The binder covered an exposed β-sheet edge, together with the loops and helices flanking it, on a DUF4189 domain-containing protein from Dyella sp. The starting design was a minibinder of 63 residues.

Target sequence: MALLCACLFVASRPISAEGGCPVGYAPSGVGPGGVQGCAPLPGASSPDNATQAGVWADRYGAVATDPHLGILGTSKSMESRSLAEKAALDSCKSQGGLGCKVNAWYRNGCVAMSSGDNAYAVKSGPDQNTATKASMDSCQSDGTTGCHVYYTDCSMSQRVR

Starting binder sequence: MKVRVDLERYRRGGETYYSFRITETDDNGDIIDEVYFGPYPAKERRKGALRARRYLRRRFRRR

Folding the sequences together gives this model.
């Protein structure tokens, strides 16, 4: 009975960010590919004053695969969706991919790809834990066995003044 | 929200393979979720189709 208690929760809860975004940041909408990013709150009050205001640039990433050859191409922290998709495709093709296709793009957030027995799922989120959990849940949703996180990365918005 | 199931056919080395791509999109047409089953050799195409059907059933819950 006491087992559901303290021990497991004390050791496994390194929560370092508020709801997956840093202080003064909020989820910046869900973009194509299901990505939720973090951006400075417009006009929002922060306990640390408004020093987080400034000018922020969106940063994009993408995932492309040739699933028949088992090749993954990726990109991160690109200045636009087009650049991110092209870079991911180029990465896939440079590894010998013949049928490379973009699976997802994301901005101001993280992406994860979970792979299992002859299957995969791609999801995004505001942080790596959210993206990886979502991709694992999706991979496992039909009873697929052997699901594990195959790739994860982040492209967070960047202050440019 | 829309769900698409795409059967992809691919030839390699004289062999034909089938894959099932299931894409869920939001009202803006953006992908929310993508799941891929395959590739399956032609003799196992039905195995892939049954997995895709099972995924759809569990994802959209039939009571």
């Amino acid at each position: 009975m006491a087992l559901l208690c303290a021990c497991l929760f004390v050791a496994s809860r390194p929560i370092s960010a508020e709801g997956g975004c840093p202080v003064g940041y909020a989820p910046s909408g869900v973009g194509p590919g299901g990505v939720q990013g973090c951006a400075p709150l417009p006009g929002a009050s922060s306990p640390d004053n408004a020093t987080q205001a400034g000018v922020w640039a969106d940063r994009y990433g993408a995932v492309a695969t040739d699933p028949h050859l088992g090749i993954l191409g990726t990109s991160k922290s690109m200045e636009s969706r087009s650049l991110a998709e092209k870079a991911a495709l180029d990465s896939c093709k440079s590894q010998g991919g013949l049928g490379c296709k973009v699976n997802a793009w994301y901005r101001n957030g993280c992406v994860a790809m979970s792979s299992g027995d002859n299957a995969y799922a791609v999801k995004s989120g505001p942080d790596q834990n959210t993206a990886t959990k979502a991709s694992m849940d999706s991979c496992q949703s039909d009873g697929t066995t052997g699901c594990h996180v195959y790739y994860t990365d982040c492209s967070m918005s960047q202050r440019v003044r | 929200m829309k769900v698409r199931v795409d059967l992809e056919r691919y030839r390699r080395g004289g062999e034909t393979y089938y894959s099932f791509r299931i894409t869920e999109t939001d009202d803006n047409g953006d992908i929310i979720d993508e799941v891929y089953f395959g590739p399956y050799p032609a003799k196992e195409r039905r195995k892939g189709a049954l997995r895709a059907r099972r995924y759809l059933r569990r994802r959209f819950r039939r009571r």

The effects reported here are the expectations of a structure prediction model, as are the structures, and real binding may differ.

At the start, the binder's third strand and the loop after it ran along the target's edge, with Glu34, Tyr36 and Gly38 making backbone hydrogen bonds to target Val122, Tyr120 and Asn118, respectively. The binder's helix lay against the region around target Asp142. Each mutant was made from, and compared with, the best design so far.

The first mutant carried Ser19Gln, in the binder's second strand, where serine had only grazed target His68. It was predicted to diminish binding. The mutant could not be placed reliably on the target, so the cause remained uncertain, though a longer side chain may have been hard to accommodate.

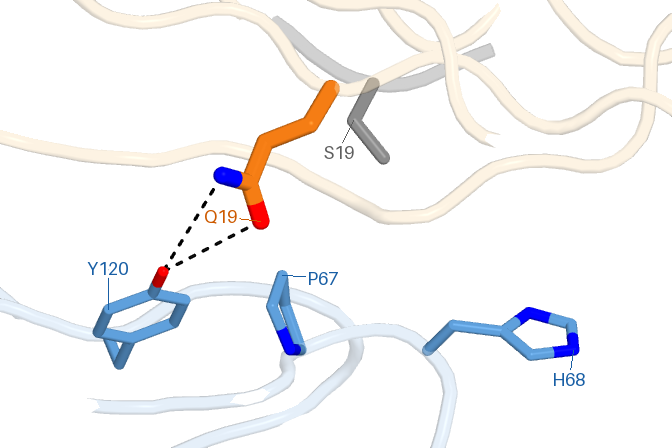
Ser19Gln, with the old side chain in gray, the new one in orange, and target Pro67, His68 and Tyr120 in blue. Dashes in these pictures mark polar contacts in a single prediction; the discussion ignores those that don't recur across predictions.

Tyr36Pro replaced a third-strand residue that rested against target Pro67 and Tyr120 and paired with the latter's backbone. This substitution was predicted to be severely damaging, and no dependable binding mode emerged. Proline lacks both the aromatic ring and the amide hydrogen used in strand pairing, so it probably disrupted packing and pairing together.

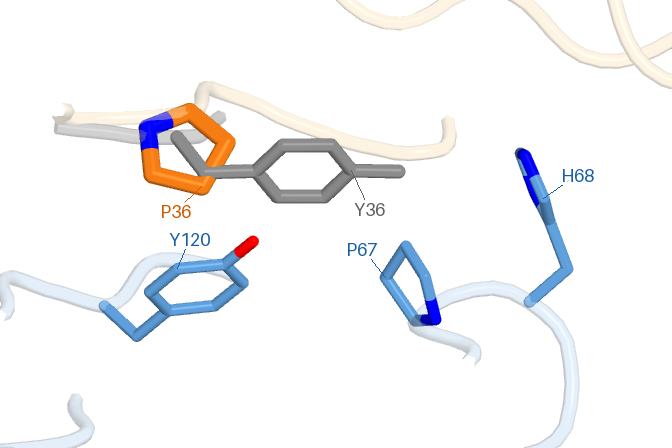
Tyr36Pro laid onto the earlier design's pose, with target Pro67, His68 and Tyr120.

In the loop leading into the third strand, Ile31Pro changed a residue in faint contact with target Pro32 and Asn103. The mutant was predicted to boost binding and became the best design so far. The new proline made a backbone hydrogen bond to target Trp105, and binder Arg12 gained a bond to the backbone of target His68. The rigid ring may have held the loop in a shape suited to the target.

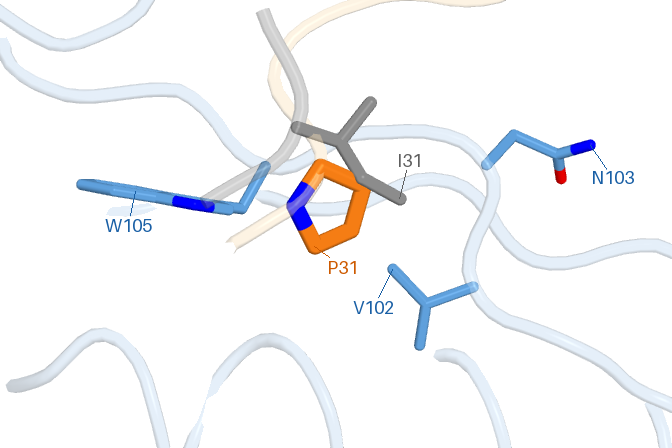
Ile31Pro with target Val102, Asn103 and Trp105, the old binder laid onto the new pose.

Next door, Asp30Thr removed a carboxylate that formed a salt bridge with target Arg81. The change was predicted to be tolerated, without gain, and was not kept. Threonine merely brushed target Trp105, suggesting that the salt bridge had contributed little overall.

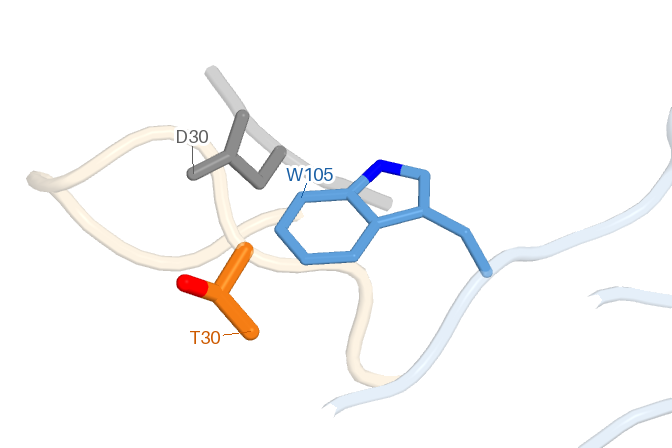
Asp30Thr beside target Trp105, with the old binder laid onto the new pose.

Glu34Asp shortened a third-strand side chain that hydrogen-bonded to target Asn103 and Tyr120. Binding was predicted to diminish. Aspartate preserved the contacts with Asn103 and the backbone pairing with target Val122, but lost the bond to Tyr120. Glutamate's extra methylene probably let it reach both partners at once.

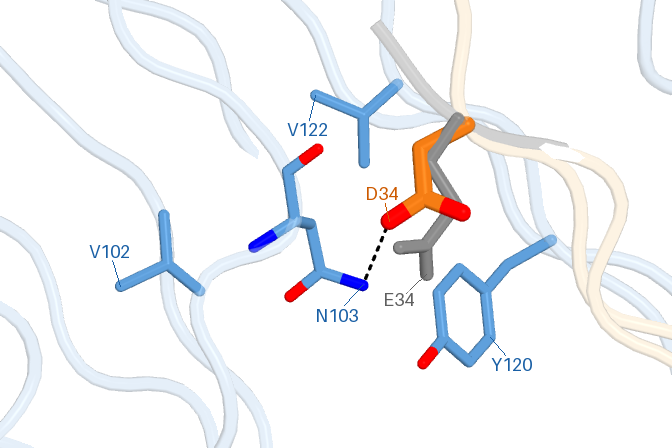
Glu34Asp among target Val102, Asn103, Tyr120 and Val122.

Gly38Tyr put a large ring just past the third strand, where glycine paired with the backbone of target Asn118. It was predicted to be damaging. Tyrosine kept that pairing, lay along target residues Asp117 to Tyr120, and hydrogen-bonded to target Ser115 and the backbones of Gly116 and Ala119. However, binder Pro39 lost its bond to target Asn118, and binder Arg51 lost those to target Asp117 and Thr144. The added contacts apparently failed to repay the disturbance to neighboring ones.

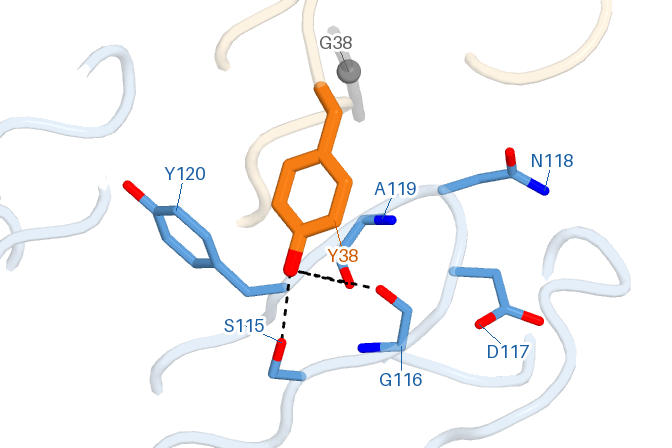
Gly38Tyr with the target segment from Ser115 to Tyr120.

On the binder's helix, Arg54Met replaced an arginine that lightly touched target Asp142. The substitution was predicted to diminish binding. Methionine found no lasting contact with the target, perhaps because a nonpolar side chain had little to offer an acidic neighbor.

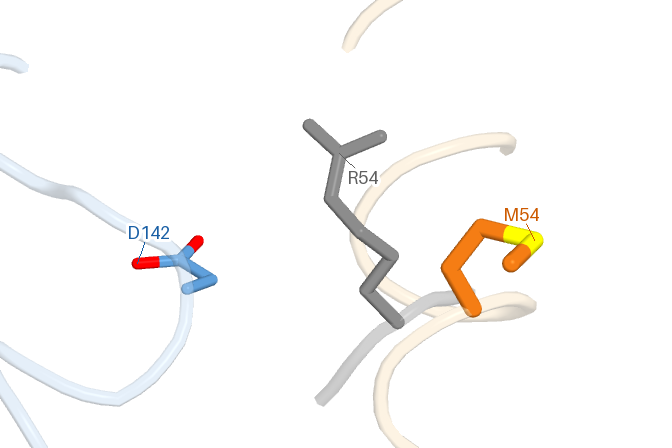
Arg54Met near target Asp142.

Ile32Tyr enlarged a residue at the start of the third strand that sat against target Gly33. Predicted binding was essentially unchanged, and isoleucine stayed. Tyrosine reached target Pro32 as well as Gly33, but covering more of this stretch seemed to add little.

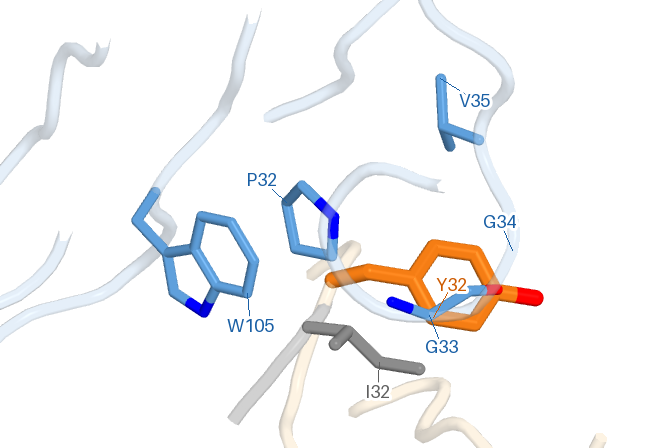
Binder substitution Ile32Tyr with target Pro32, Gly33, Gly34, Val35 and Trp105.

Glu34Lys reversed the charge of the residue that bridged target Asn103 and Tyr120 while pairing with Val122. This was predicted to diminish binding sharply, and the modelled complex had no trustworthy arrangement. Lysine's side chain cannot accept hydrogen bonds as a carboxylate does. Taken with the aspartate mutant, the result suggested that the position needed both glutamate's chemistry and its reach.

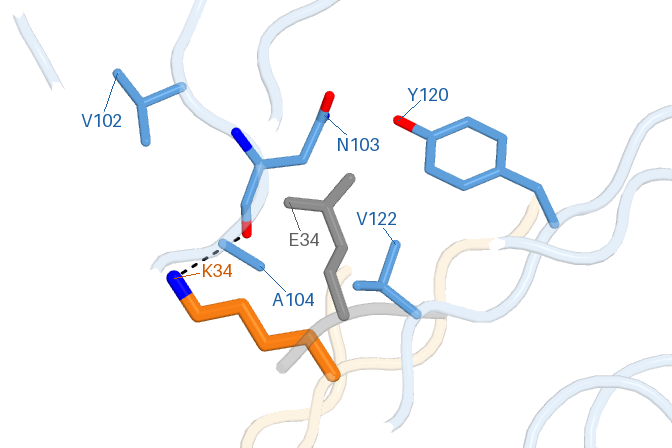
Glu34Lys with target Val102, Asn103, Ala104, Tyr120 and Val122.

Arg59Leu removed a positive charge on the helix that lay close to another on target Lys123. The mutant was predicted to be neutral and was set aside. Leucine made no persistent target contact, so any repulsion it relieved was probably weak.

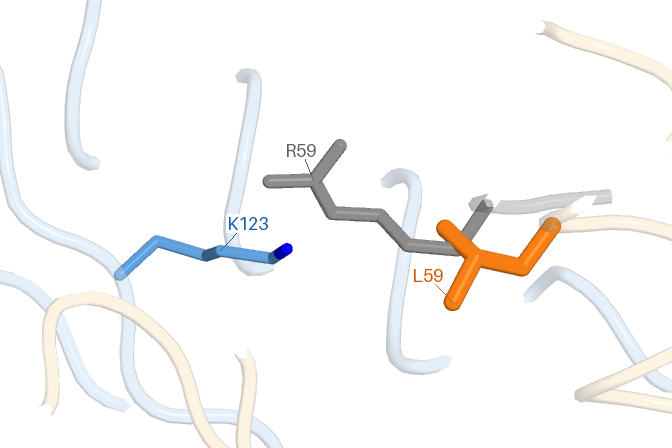
Arg59Leu near target Lys123.

The adjacent substitution Arg58Ser shortened a helix residue that leaned on target Ser141 and hydrogen-bonded to its backbone. It was predicted to leave binding about the same, and arginine was retained. Serine scarcely reached Ser141, while binder Arg54 gained a hydrogen bond to the backbone of target Asp142, which may have offset the loss.

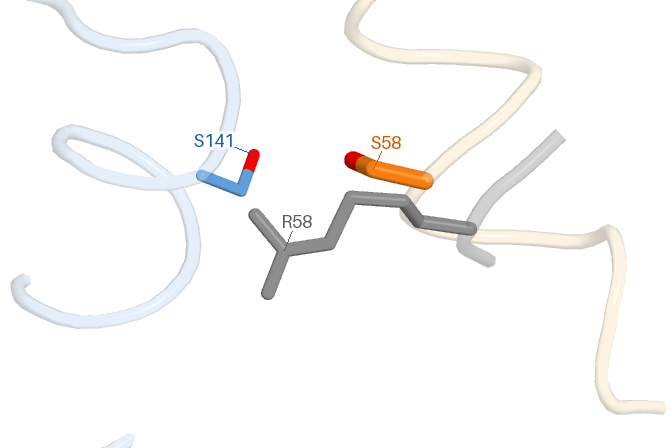
Arg58Ser beside target Ser141.

Arg54His revisited the helix arginine at the fringe of target Asp142. Histidine was predicted to be tolerated, but brought no advantage and was not adopted. Its ring settled against Asp142. Since methionine had fared worse, a polar side chain able to donate hydrogen bonds appeared to suit this spot.

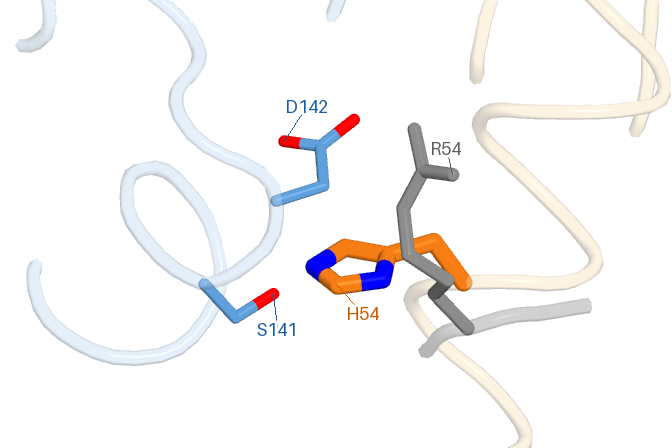
Arg54His with target Ser141 and Asp142.

In the third strand, Asp33Ala trimmed away a side chain that lay against target Lys123 and formed a salt bridge with it. The mutant was predicted to boost binding greatly and became the best design so far, with Pro31 retained. Alanine made only light contact with target Asn103, Ala104, Val122 and Lys123, and binder Arg54 gained a hydrogen bond to the backbone of target Asp142. These contacts hardly explained so large a gain. Aspartate is poorly suited to strands and costly to shield from water, so a small neutral residue may have let the sheets meet more easily.

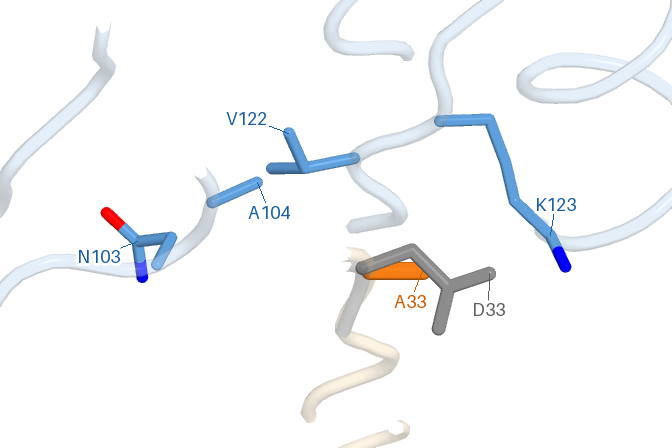
Asp33Ala among target Asn103, Ala104, Val122 and Lys123.

Pro31Val replaced the loop proline, which by then nestled against target Val102 and Asn103 and paired with the backbone of Trp105. The change was predicted to be highly damaging. Valine rested on target Ala104 instead, and a salt bridge between binder Glu24 and target Lys123 disappeared. Both isoleucine and valine had thus fared worse than proline, suggesting that loop shape mattered more here than hydrophobic bulk.

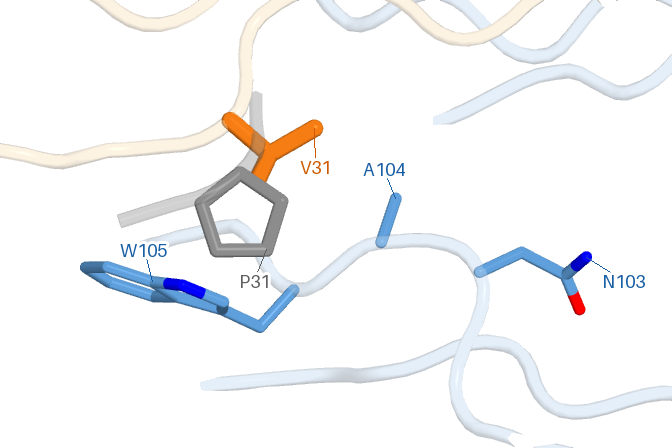
Pro31Val with target Asn103, Ala104 and Trp105, the old binder laid onto the new pose.

Asp30His altered the loop aspartate, which pressed against target Arg81 in a salt bridge but also sat near the negative charge of target Glu85. This substitution was predicted to be advantageous and was carried forward. Histidine stayed against Arg81 and hydrogen-bonded to it. It plausibly helped by preserving that contact while easing repulsion from Glu85. Threonine, tried in an earlier background, had also removed the charge but had lost Arg81 and gained nothing overall.

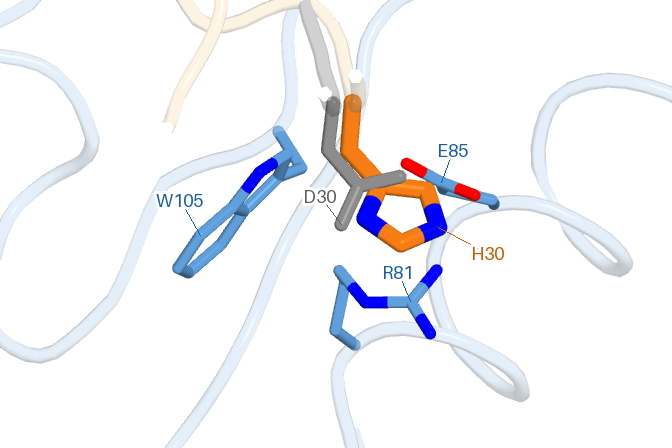
Asp30His with target Arg81, Glu85 and Trp105.

Arg51Lys changed a helix residue that formed a salt bridge with target Asp142 and hydrogen bonds to target Thr144 and the Asp117 backbone. It was predicted to make little difference to binding, so arginine remained. Lysine kept the Thr144 bond and touched Asp142 without the salt bridge. Binder Phe37 and Arg54 lost their contacts with Asp142, but binder Arg58 gained a salt bridge to it, possibly in compensation.

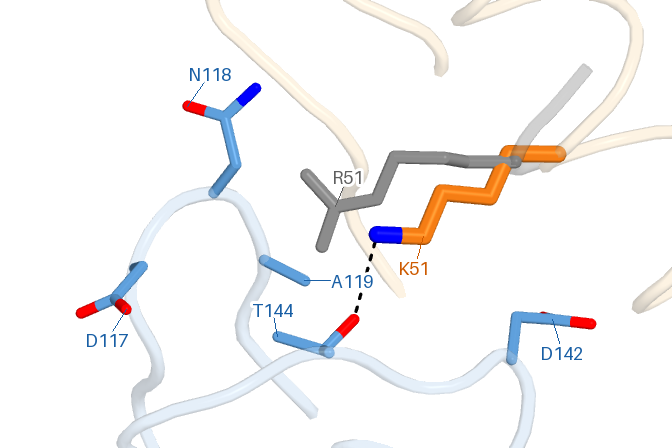
Arg51Lys with target Asp117, Asn118, Ala119, Asp142 and Thr144.

The best design overall combined Asp30His, Ile31Pro and Asp33Ala. Together they were predicted to boost binding greatly over the start, and the interface was modelled with confidence.

Final binder sequence: MKVRVDLERYRRGGETYYSFRITETDDNGHPIAEVYFGPYPAKERRKGALRARRYLRRRFRRR

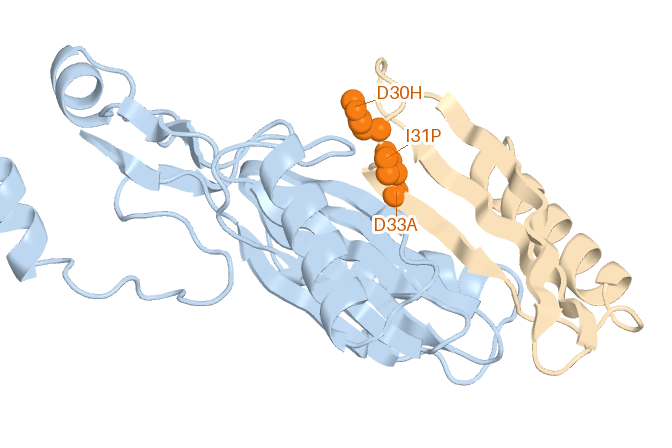
The final complex, with the target in pale blue, the binder in pale orange, and the side chains changed by Asp30His, Ile31Pro and Asp33Ala as orange spheres.

The predictions favored a binder that extended the target's sheet through backbone bonds at positions 34, 36 and 38. Along that stretch, the preferred residues were glutamate at 34 to reach target Asn103 and Tyr120, tyrosine at 36 against target Pro67 and Tyr120, and glycine at 38. Just upstream, they favored a small neutral residue at 33, proline at 31 for pairing with target Trp105, and histidine at 30 against target Arg81. The binder's helix did best with basic or polar residues at 51 and 54 facing target Asp142, while positions 32, 58 and 59 each accepted the one alternative tried.

The predictions argued against proline at 36, a shorter or positive side chain at 34, a bulky ring at 38, β-branched residues at 31, aspartate at 33, methionine at 54 and glutamine at 19. On this surface, they appeared to reward a well-fitted strand and entry loop more than additional contacts or any one salt bridge.